Student: Which surface of the molybdopterin synthase sulfur carrier subunit from Acidobacteriota does this nanobody cover? I have two sequences to start from.
Target: MPASTAKENIEIDLLFFGATADISGVRRVKRRVSPEIKVSKMLEQVLGEYPKLSTLKLLVSLNREYSTGHEIIHDNDELAIFTAVSGG
Starting nanobody: QVQLQESGGGLVQAGGSLRLSCAASGTIDNILVMGWYRQAPGKERELVAGILASGNTFYADSVKSRFTISRDNAKNTVYLQMNSLKPEDTAVYYCAAKQWGIFVESYWGQGTQVTVSS

Backbone model:
């Protein structure tokens, strides 16, 4: 892979559901982001873009698994931002 | 666990200024955002301003240019400078934070009253 170590932006899918989709206005959107970005940093950027998400209790998954916030996001990953459903 | 302590509220005439403070204590690593919300009688709580861990800030349209949020990292304290206050700014102001613990957790202060007389 020629440029595999080059610092290129990556492309990821951001997914929003229910109340988080109501606030963002989209259910799925592609974003170009810095390589080696952590989930916690990505969530910080999302909160800056959609500040009203700060009013919700948020859950975050990376590729359909709950995130610890420390994972590195890779090209073509899916990051979902949603609320606790029922029983919350 | 994060504890948030607000101060600086009070009564002020229209056109005046107040500075709110919010000191964070406890386990304060991995705070993603701190900010201010307000709730006036009979209204829903609304976002006023926030500051991200990066230092980037955001504001509600109704307070833009009049309010400034800032942070003193050494004191783990966030400030809201409120200038050119109007009667419609009258509300209880709450400090809030989001922190990534096991999950993304939200913490709230007890609130401080701001009353702007005409």
């Amino acid at each position: 892979m020629p440029a595999s170590t080059a610092k290129e932006n990556i492309e990821i899918d951001l997914l929003f559901f229910g109340a988080t989709a109501d606030i963002s206005g989209v259910r799925r959107v592609k974003r170009r982001v810095s390589p080696e970005i952590k989930v916690s940093k990505m969530l910080e950027q999302v909160l800056g873009e959609y500040p009203k998400l700060s009013t919700l209790k948020l859950l975050v998954s990376l590729n359909r698994e709950y995130s610890t916030g420390h994972e590195i996001i890779h090209d073509n990953d899916e990051l979902a931002i949603f609320t606790a459903v029922s029983g919350g | 666990q994060v504890q948030l302590q607000e101060s600086g509220g009070g009564l002020v005439q229209a056109g005046g200024s107040l500075r709110l403070s919010c000191a964070a204590s406890g386990t304060i690593d991995n705070i993603l955002v701190m900010g201010w919300y307000r709730q006036a009688p009979g209204k829903e709580r609304e976002l006023v301003a926030g500051i991200l861990a990066s230092g980037n800030t955001f504001y509600a349209d109704s307070v833009k240019s009049r309010f400034t949020i800032s942070r003193d990292n050494a004191k783990n304290t966030v400030y809201l400078q409120m200038n050119s206050l109007k009667p419609e700014d009258t509300a209880v102001y709450y400090c809030a934070a989001k922190q990534w613990g096991i999950f993304v957790e939200s913490y709230w202060g007890q609130g401080t009253q701001v009353t702007v007389s005409s």

Tutor: It covers a largely nonpolar face: a helical stretch with V39, S40, L43, E44, L47, G48, P51 and S54, the strand residues L58 to V60, and loops holding K57 and S67 to G69. Numbering simply runs along each chain. On the binder, W100 in CDR3 covers the V39, L43 and V60 region, L32 (CDR1) and L52 (CDR2) lie on the helix, F58 (CDR2) meets P51, and E105 (CDR3) pairs with K57. All structures and binding effects here are computed, not measured, so whether any design really binds is unknown.

Student: The first trial is L52→F + F103→Y. L52 packs against target E44 and G48, while F103, in CDR3, only grazes L59. What happens?

Tutor: The variant is expected to be a much weaker binder, so the starting design remains the current lead. No dependable placement emerges, so there are no new contacts to read. Phenylalanine is bulkier than leucine and may crowd the helix, but the trial doesn't separate the two substitutions.

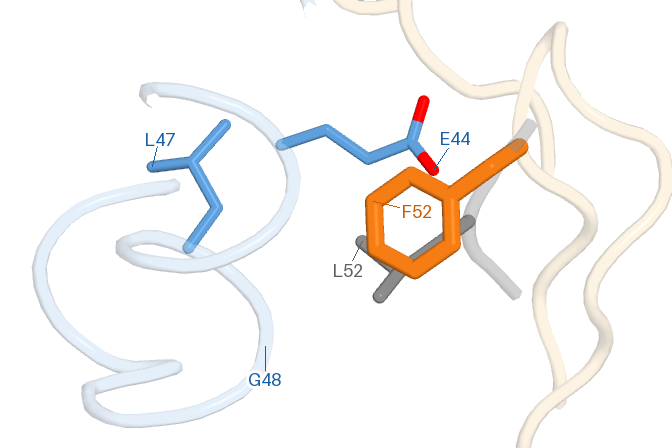
L52→F beside target E44, L47 and G48, with the old side chain in gray, the new one in orange and the target in blue. Only one of the repeated predictions is pictured each time, with dashes for its possible hydrogen bonds; the text goes by what most predictions agree on, which may be fewer bonds.

Student: Next is W100→Y + I102→A. W100 packs on V39, S40, L43, V60, S67, T68 and G69, and its side chain hydrogen-bonds the backbone of T68. I102, also in CDR3, just brushes S67.

Tutor: This pair is expected to be a stronger binder than the current lead, and both substitutions carry forward. Y100 covers the same seven residues, and its side chain now hydrogen-bonds S67, both backbone and side chain. A102 makes only light contact with S67 and T68. L52 also gains L47, and V104 gains L58. Tyrosine probably helps by staying aromatic while offering a polar group to S67, though A102 may share the credit.

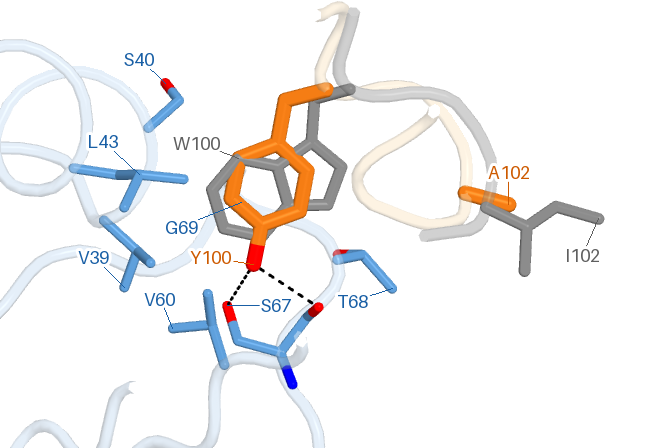
W100→Y and I102→A near target V39, S40, L43, V60, S67, T68 and G69.

Student: Now A53→K + F58→Y + Y100→W. In CDR2, A53's backbone hydrogen-bonds E44 and F58 packs on P51. Y100 has the contacts you just described. Does tryptophan work here?

Tutor: Not in this company: the triple variant is expected to be much weaker, and Y100 stays. The model finds no trustworthy pose. Lysine is far larger than alanine and charged, which may disturb the contact at E44, but any of the three could be responsible.

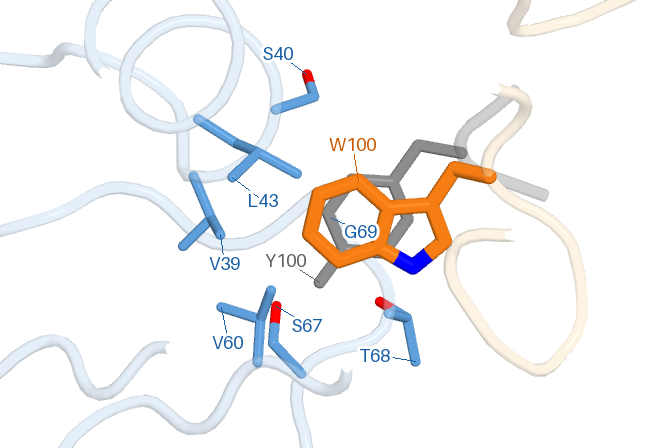
Y100→W near target V39, S40, L43, V60, S67, T68 and G69.

Student: The fourth trial is L32→F + L52→V. L32 touches S40, L43 and L47; L52 touches E44, L47 and G48.

Tutor: A much weaker binder is predicted, and the current lead is unchanged. Again the interface can't be placed reliably. One side chain grows and the other shrinks, so the helix may be sensitive to the size of the nonpolar groups against it. Which change matters more is unresolved.

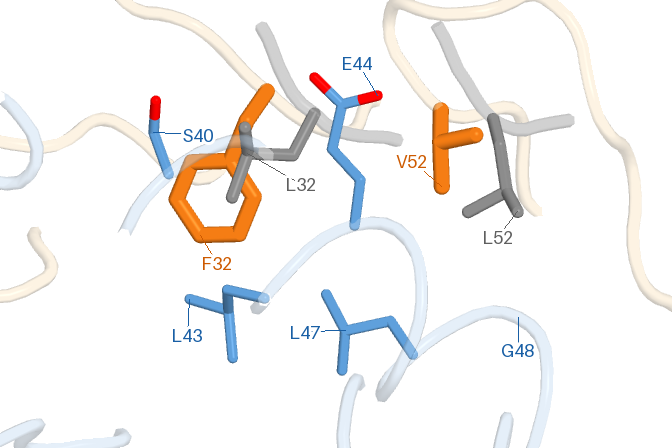
L32→F and L52→V near target S40, L43, E44, L47 and G48.

Student: What about A53→P + Y100→E? That changes the residue whose backbone bonds to E44 and the ring that covers the V39 to G69 patch.

Tutor: The prediction drops sharply: this is expected to be a much weaker binder, and neither substitution is kept. No contacts can be assigned. Glutamate swaps an aromatic ring for a negative charge on a mostly nonpolar patch, a likely problem, although proline could also contribute.

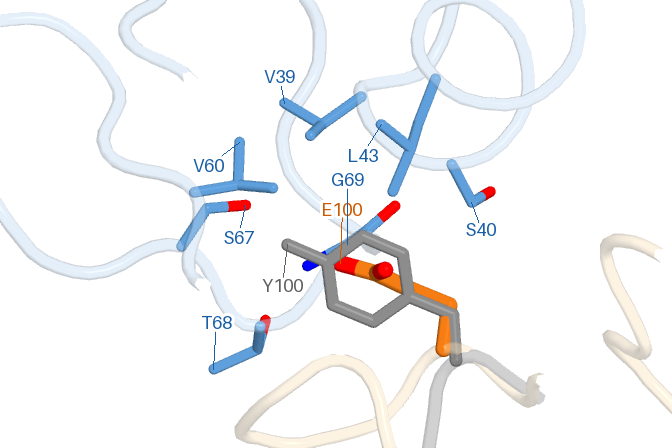
Y100→E near target V39, S40, L43, V60, S67, T68 and G69.

Student: Then V33→G + Y100→S + G101→F. V33, in CDR1, lightly touches L47 and S54; Y100 is the broad contact with S67 bonds; G101, in CDR3, skims T68.

Tutor: Relative to the current lead, this too is expected to be a much weaker binder, so the lead stands. The model commits to no arrangement. Serine is too small to replace tyrosine's nonpolar coverage, which may explain part of the loss, but the three changes are not separated.

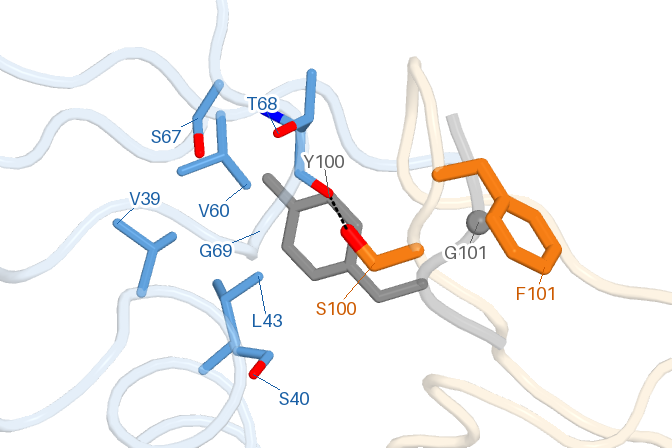
Y100→S and G101→F near target V39, S40, L43, V60, S67, T68 and G69.

Student: And Y100→R + G101→T + S106→I? Here S106, in CDR3, barely reaches L56, and the other two sit as before.

Tutor: It is expected to bind much more weakly, and the current lead keeps all three original residues. There is no reliable pose to interpret. Arginine is long enough to reach the patch, but it brings a positive charge where a ring had been, a plausible though unisolated cause.

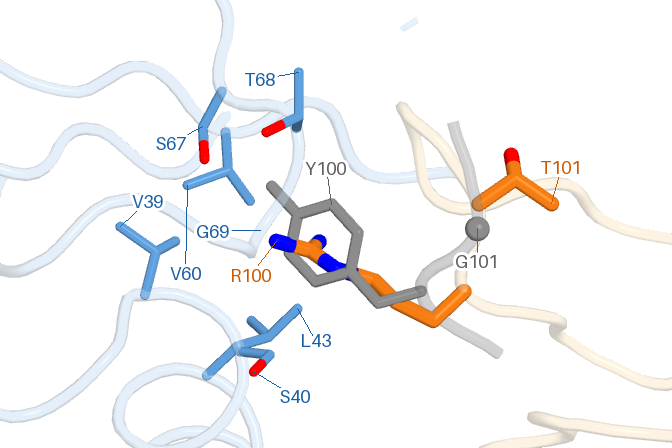
Y100→R and G101→T near target V39, S40, L43, V60, S67, T68 and G69.

Student: Trial eight is F58→Y + Y100→W + A102→L. F58 rests on P51, Y100 covers its seven residues and bonds to S67, and A102 only grazes S67 and T68.

Tutor: Predicted binding is much weaker, and the current lead remains. Yet this time the pose is readable. Y58 keeps P51 and adds a hydrogen bond to S54; W100 covers the same seven residues, with its side chain bonding the backbone of T68 instead of S67. L102 holds no lasting contact, and V104 loses L58. Those small losses don't explain so large a drop.

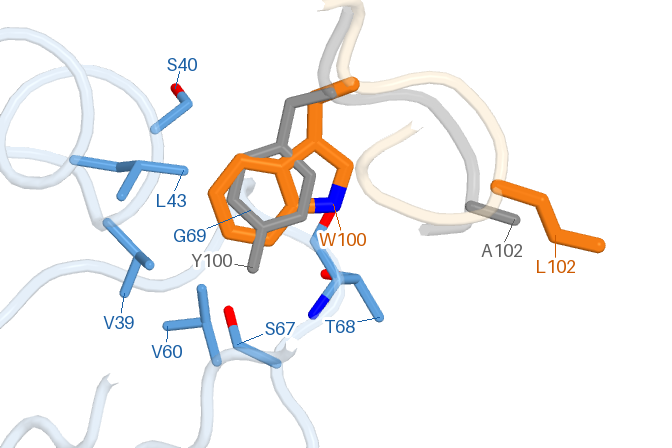
Y100→W and A102→L near target V39, S40, L43, V60, S67, T68 and G69.

Student: Next, L52→Y + A53→N. L52 packs on E44, L47 and G48, and A53 bonds to E44 through its backbone.

Tutor: This is expected to be a much weaker binder, leaving the current lead as it was. The contacts can't be resolved. Tyrosine is larger and more polar than leucine, so it may suit this spot poorly, but asparagine changes the neighbouring position at the same time.

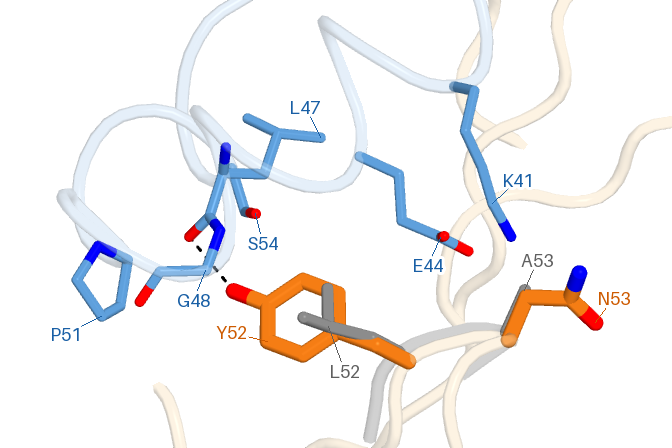
L52→Y and A53→N near target K41, E44, L47, G48, P51 and S54.

Student: How does F58→Y + E105→Q fare? F58 sits on P51, and E105 has no steady target contact in the current lead.

Tutor: The variant is expected to be about as strong a binder as the current lead, which is kept. Y58 still packs on P51, Q105 still touches nothing steadily, and V104 loses L58. Position 58 keeps its aromatic ring, which may be why little changes.

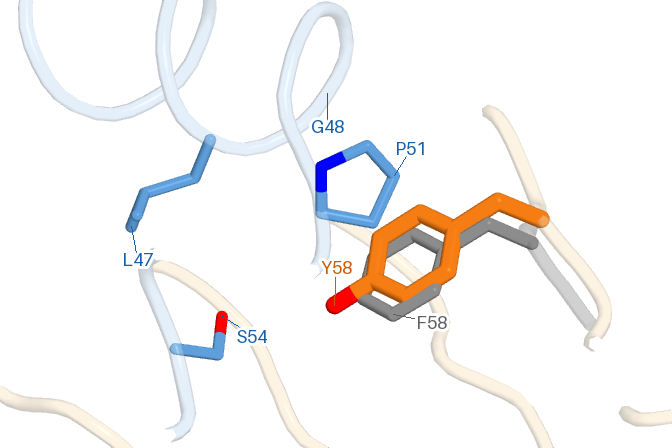
F58→Y near target L47, G48, P51 and S54.

Student: Now F58→Y + K98→V + Y100→W. K98, in CDR3, packs on S54, and its side chain hydrogen-bonds the backbone of S54 and L56. F58 and Y100 are as before.

Tutor: The combination is expected to be a stronger binder, and it becomes the current lead with all three substitutions. V98 packs on L47 and S54, Y58 on G48 and P51, and W100 on the same seven residues without a hydrogen bond. V33 gains L47, and F103 gains K57 and L59. In exchange, Y37 loses its bond to the backbone of S54 and L52 loses L47. Nonpolar valine probably suits L47 better than charged lysine, but the gain can't be assigned to one change.

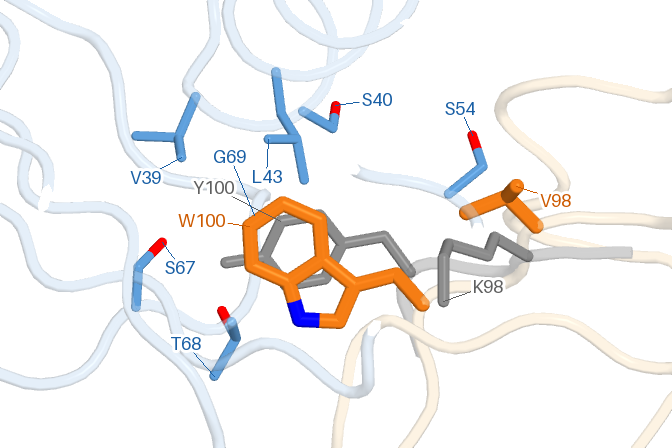
K98→V and Y100→W near target V39, S40, L43, S54, S67, T68 and G69.

Student: From that lead, E105→A + S106→Y. E105 now packs on K57, and S106's side chain hydrogen-bonds the backbone of S54.

Tutor: Expect a much weaker binder, according to the model; E105 and S106 stay. No firm pose survives. Tyrosine is far bulkier than serine and may not fit beside S54, though losing glutamate next to K57 could matter too.

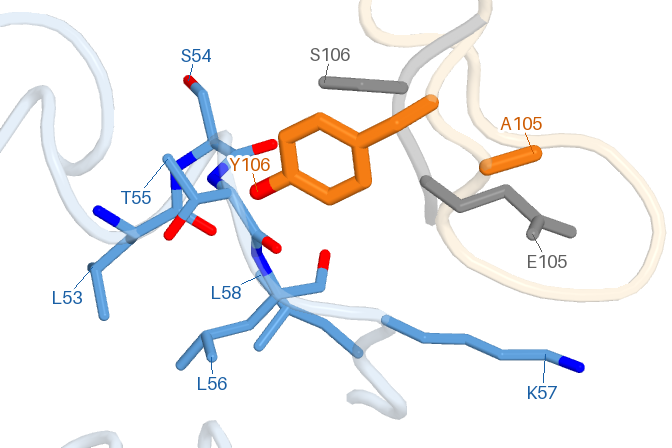
S106→Y and E105→A laid onto the earlier design's pose, near target L53, S54, T55, L56, K57 and L58.

Student: A gentler pair is A53→S + S106→Q, at the backbone contact with E44 and the side-chain bond to S54.

Tutor: Predicted strength is about the same, and the current lead is retained. S53 keeps the backbone bond to E44 and adds one from its side chain, while Q106 packs on S54 instead of bonding to it. The gain and the loss may roughly cancel.

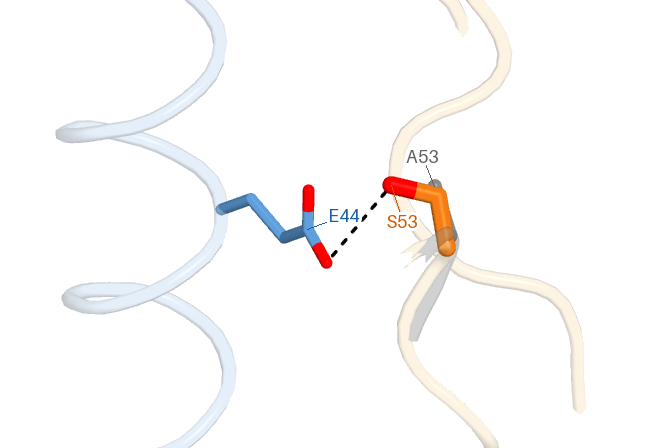
A53→S beside target E44.

Student: Then F103→I + S106→A. F103 packs on K57, L59 and A84; S106 still bonds to S54's backbone.

Tutor: The model favors this one: it is expected to be a stronger binder, and both substitutions join the current lead. I103 packs on the same three residues, while A106 only skims S54. The contact list doesn't show where the gain comes from. Isoleucine's smaller nonpolar side chain may simply fit better.

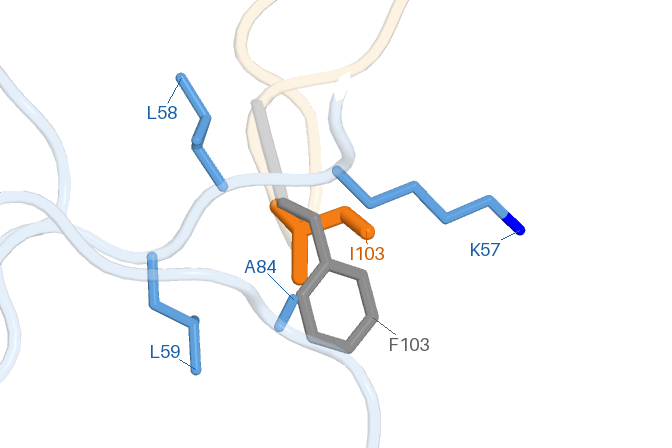
F103→I near target K57, L58, L59 and A84.

Student: What about L52→F + I103→D + V104→Y? L52 touches E44 and G48, I103 covers K57, L59 and A84, and V104 packs on L43 and L58 and shares a backbone hydrogen bond with L58.

Tutor: It is expected to be a much weaker binder, so none of the three is adopted. The pose can't be trusted. Aspartate puts a charge where I103 had met L59 and A84, a likely penalty, but the other two changes may add to it.

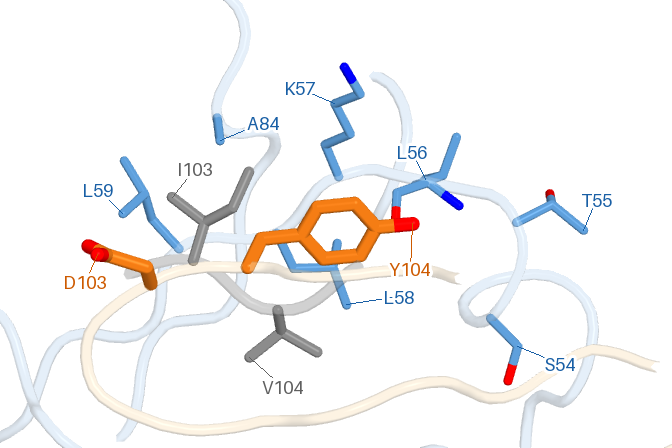
V104→Y and I103→D laid onto the earlier design's pose, near target S54, T55, L56, K57, L58, L59 and A84.

Student: And Y58→D + I103→V? Y58 packs on G48 and P51, and I103 is as before.

Tutor: A large loss is predicted: a much weaker binder, with the current lead intact. Nothing at the interface is placed with confidence. Aspartate gives up the ring against P51 for a charge, which looks the more drastic change, but valine's part is untested on its own.

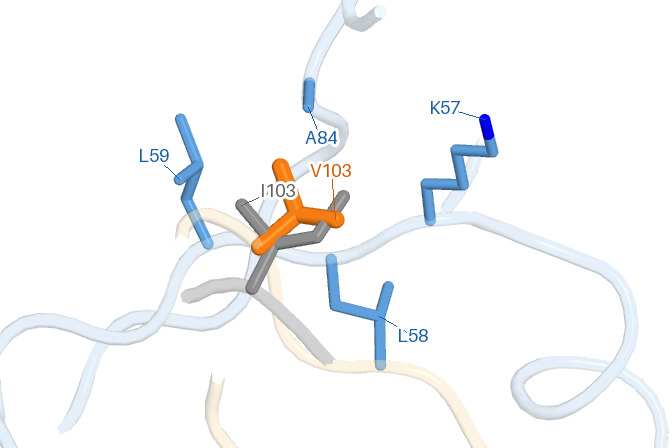
I103→V near target K57, L58, L59 and A84.

Student: Next, L52→E + Y58→Q + A106→V. L52 packs on E44 and G48, Y58 on G48 and P51, and A106 just touches S54.

Tutor: This variant is expected to be a much weaker binder, and the current lead holds, even though new contacts appear. E52 forms a salt bridge with K38 and packs on K41. Q58 packs on K41, and its side chain hydrogen-bonds that residue's backbone as well as E44 and Q45. V106 packs on L47 and S54. But the whole pose shifts: L32 trades L43 and L47 for S40, G69 and H70, and V33 loses L47. The polar gains may not repay the lost nonpolar contact.

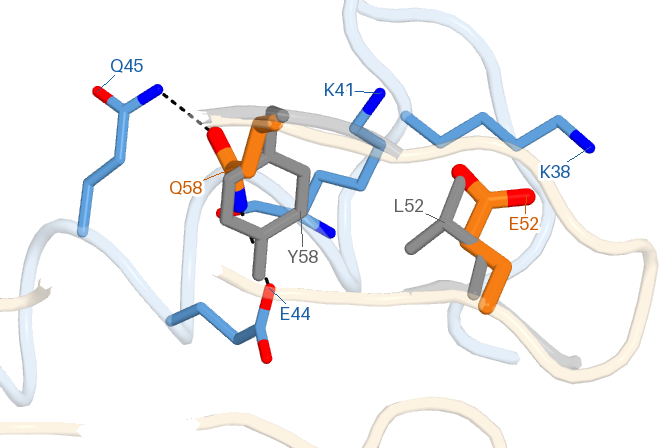
Y58→Q and L52→E near target K38, K41, E44 and Q45, with the old binder laid onto the new pose.

Student: So which design finishes as the overall best?

Tutor: The lead set by F103→I + S106→A. Relative to the start it carries F58→Y, K98→V, I102→A, F103→I and S106→A, with W100 restored, and it is predicted to bind much more strongly than the starting design.
Final nanobody: QVQLQESGGGLVQAGGSLRLSCAASGTIDNILVMGWYRQAPGKERELVAGILASGNTYYADSVKSRFTISRDNAKNTVYLQMNSLKPEDTAVYYCAAVQWGAIVEAYWGQGTQVTVSS

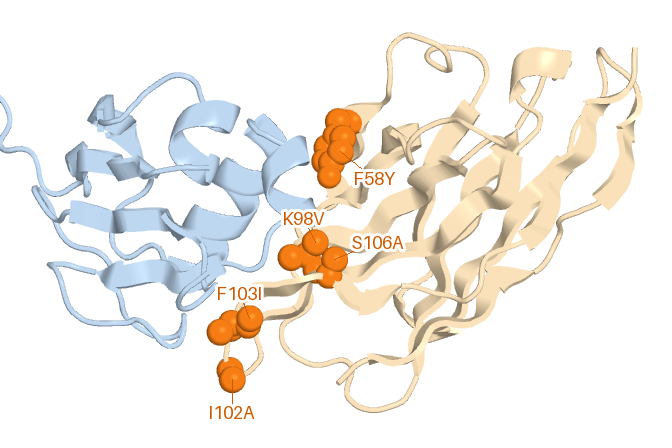
The whole final complex, with the target in pale blue, the binder in pale orange and the side chains that differ from the start as orange spheres.

Student: What does this target want from a binder?

Tutor: The predictions favor nonpolar side chains of the right size along the helix. Keep leucine at 32 and 52: every replacement tried there falls in a much weaker variant, though never alone. Position 100 wants a broad aromatic ring. Tryptophan and tyrosine each appear in a lead, while glutamate, serine and arginine appear only in failures. Position 58 also favors an aromatic ring, against P51.

In CDR3, valine at 98 and isoleucine at 103 suit the nonpolar surroundings, and V104 is worth keeping on L43 and L58. Position 106 seems to want something modest: serine, glutamine and alanine are tolerated, whereas isoleucine, tyrosine and valine coincide with large losses. At 53, alanine or serine preserves the backbone bond to E44, and S54 adds more bonds there. E105 can sit against K57, but its value is less clear.

Avoid charges on the nonpolar patches, bulky groups in tight spots, and polar contacts that pull the binder off the helix. Since most substitutions came in groups, treat each of these as a predicted preference to test singly, not a settled rule.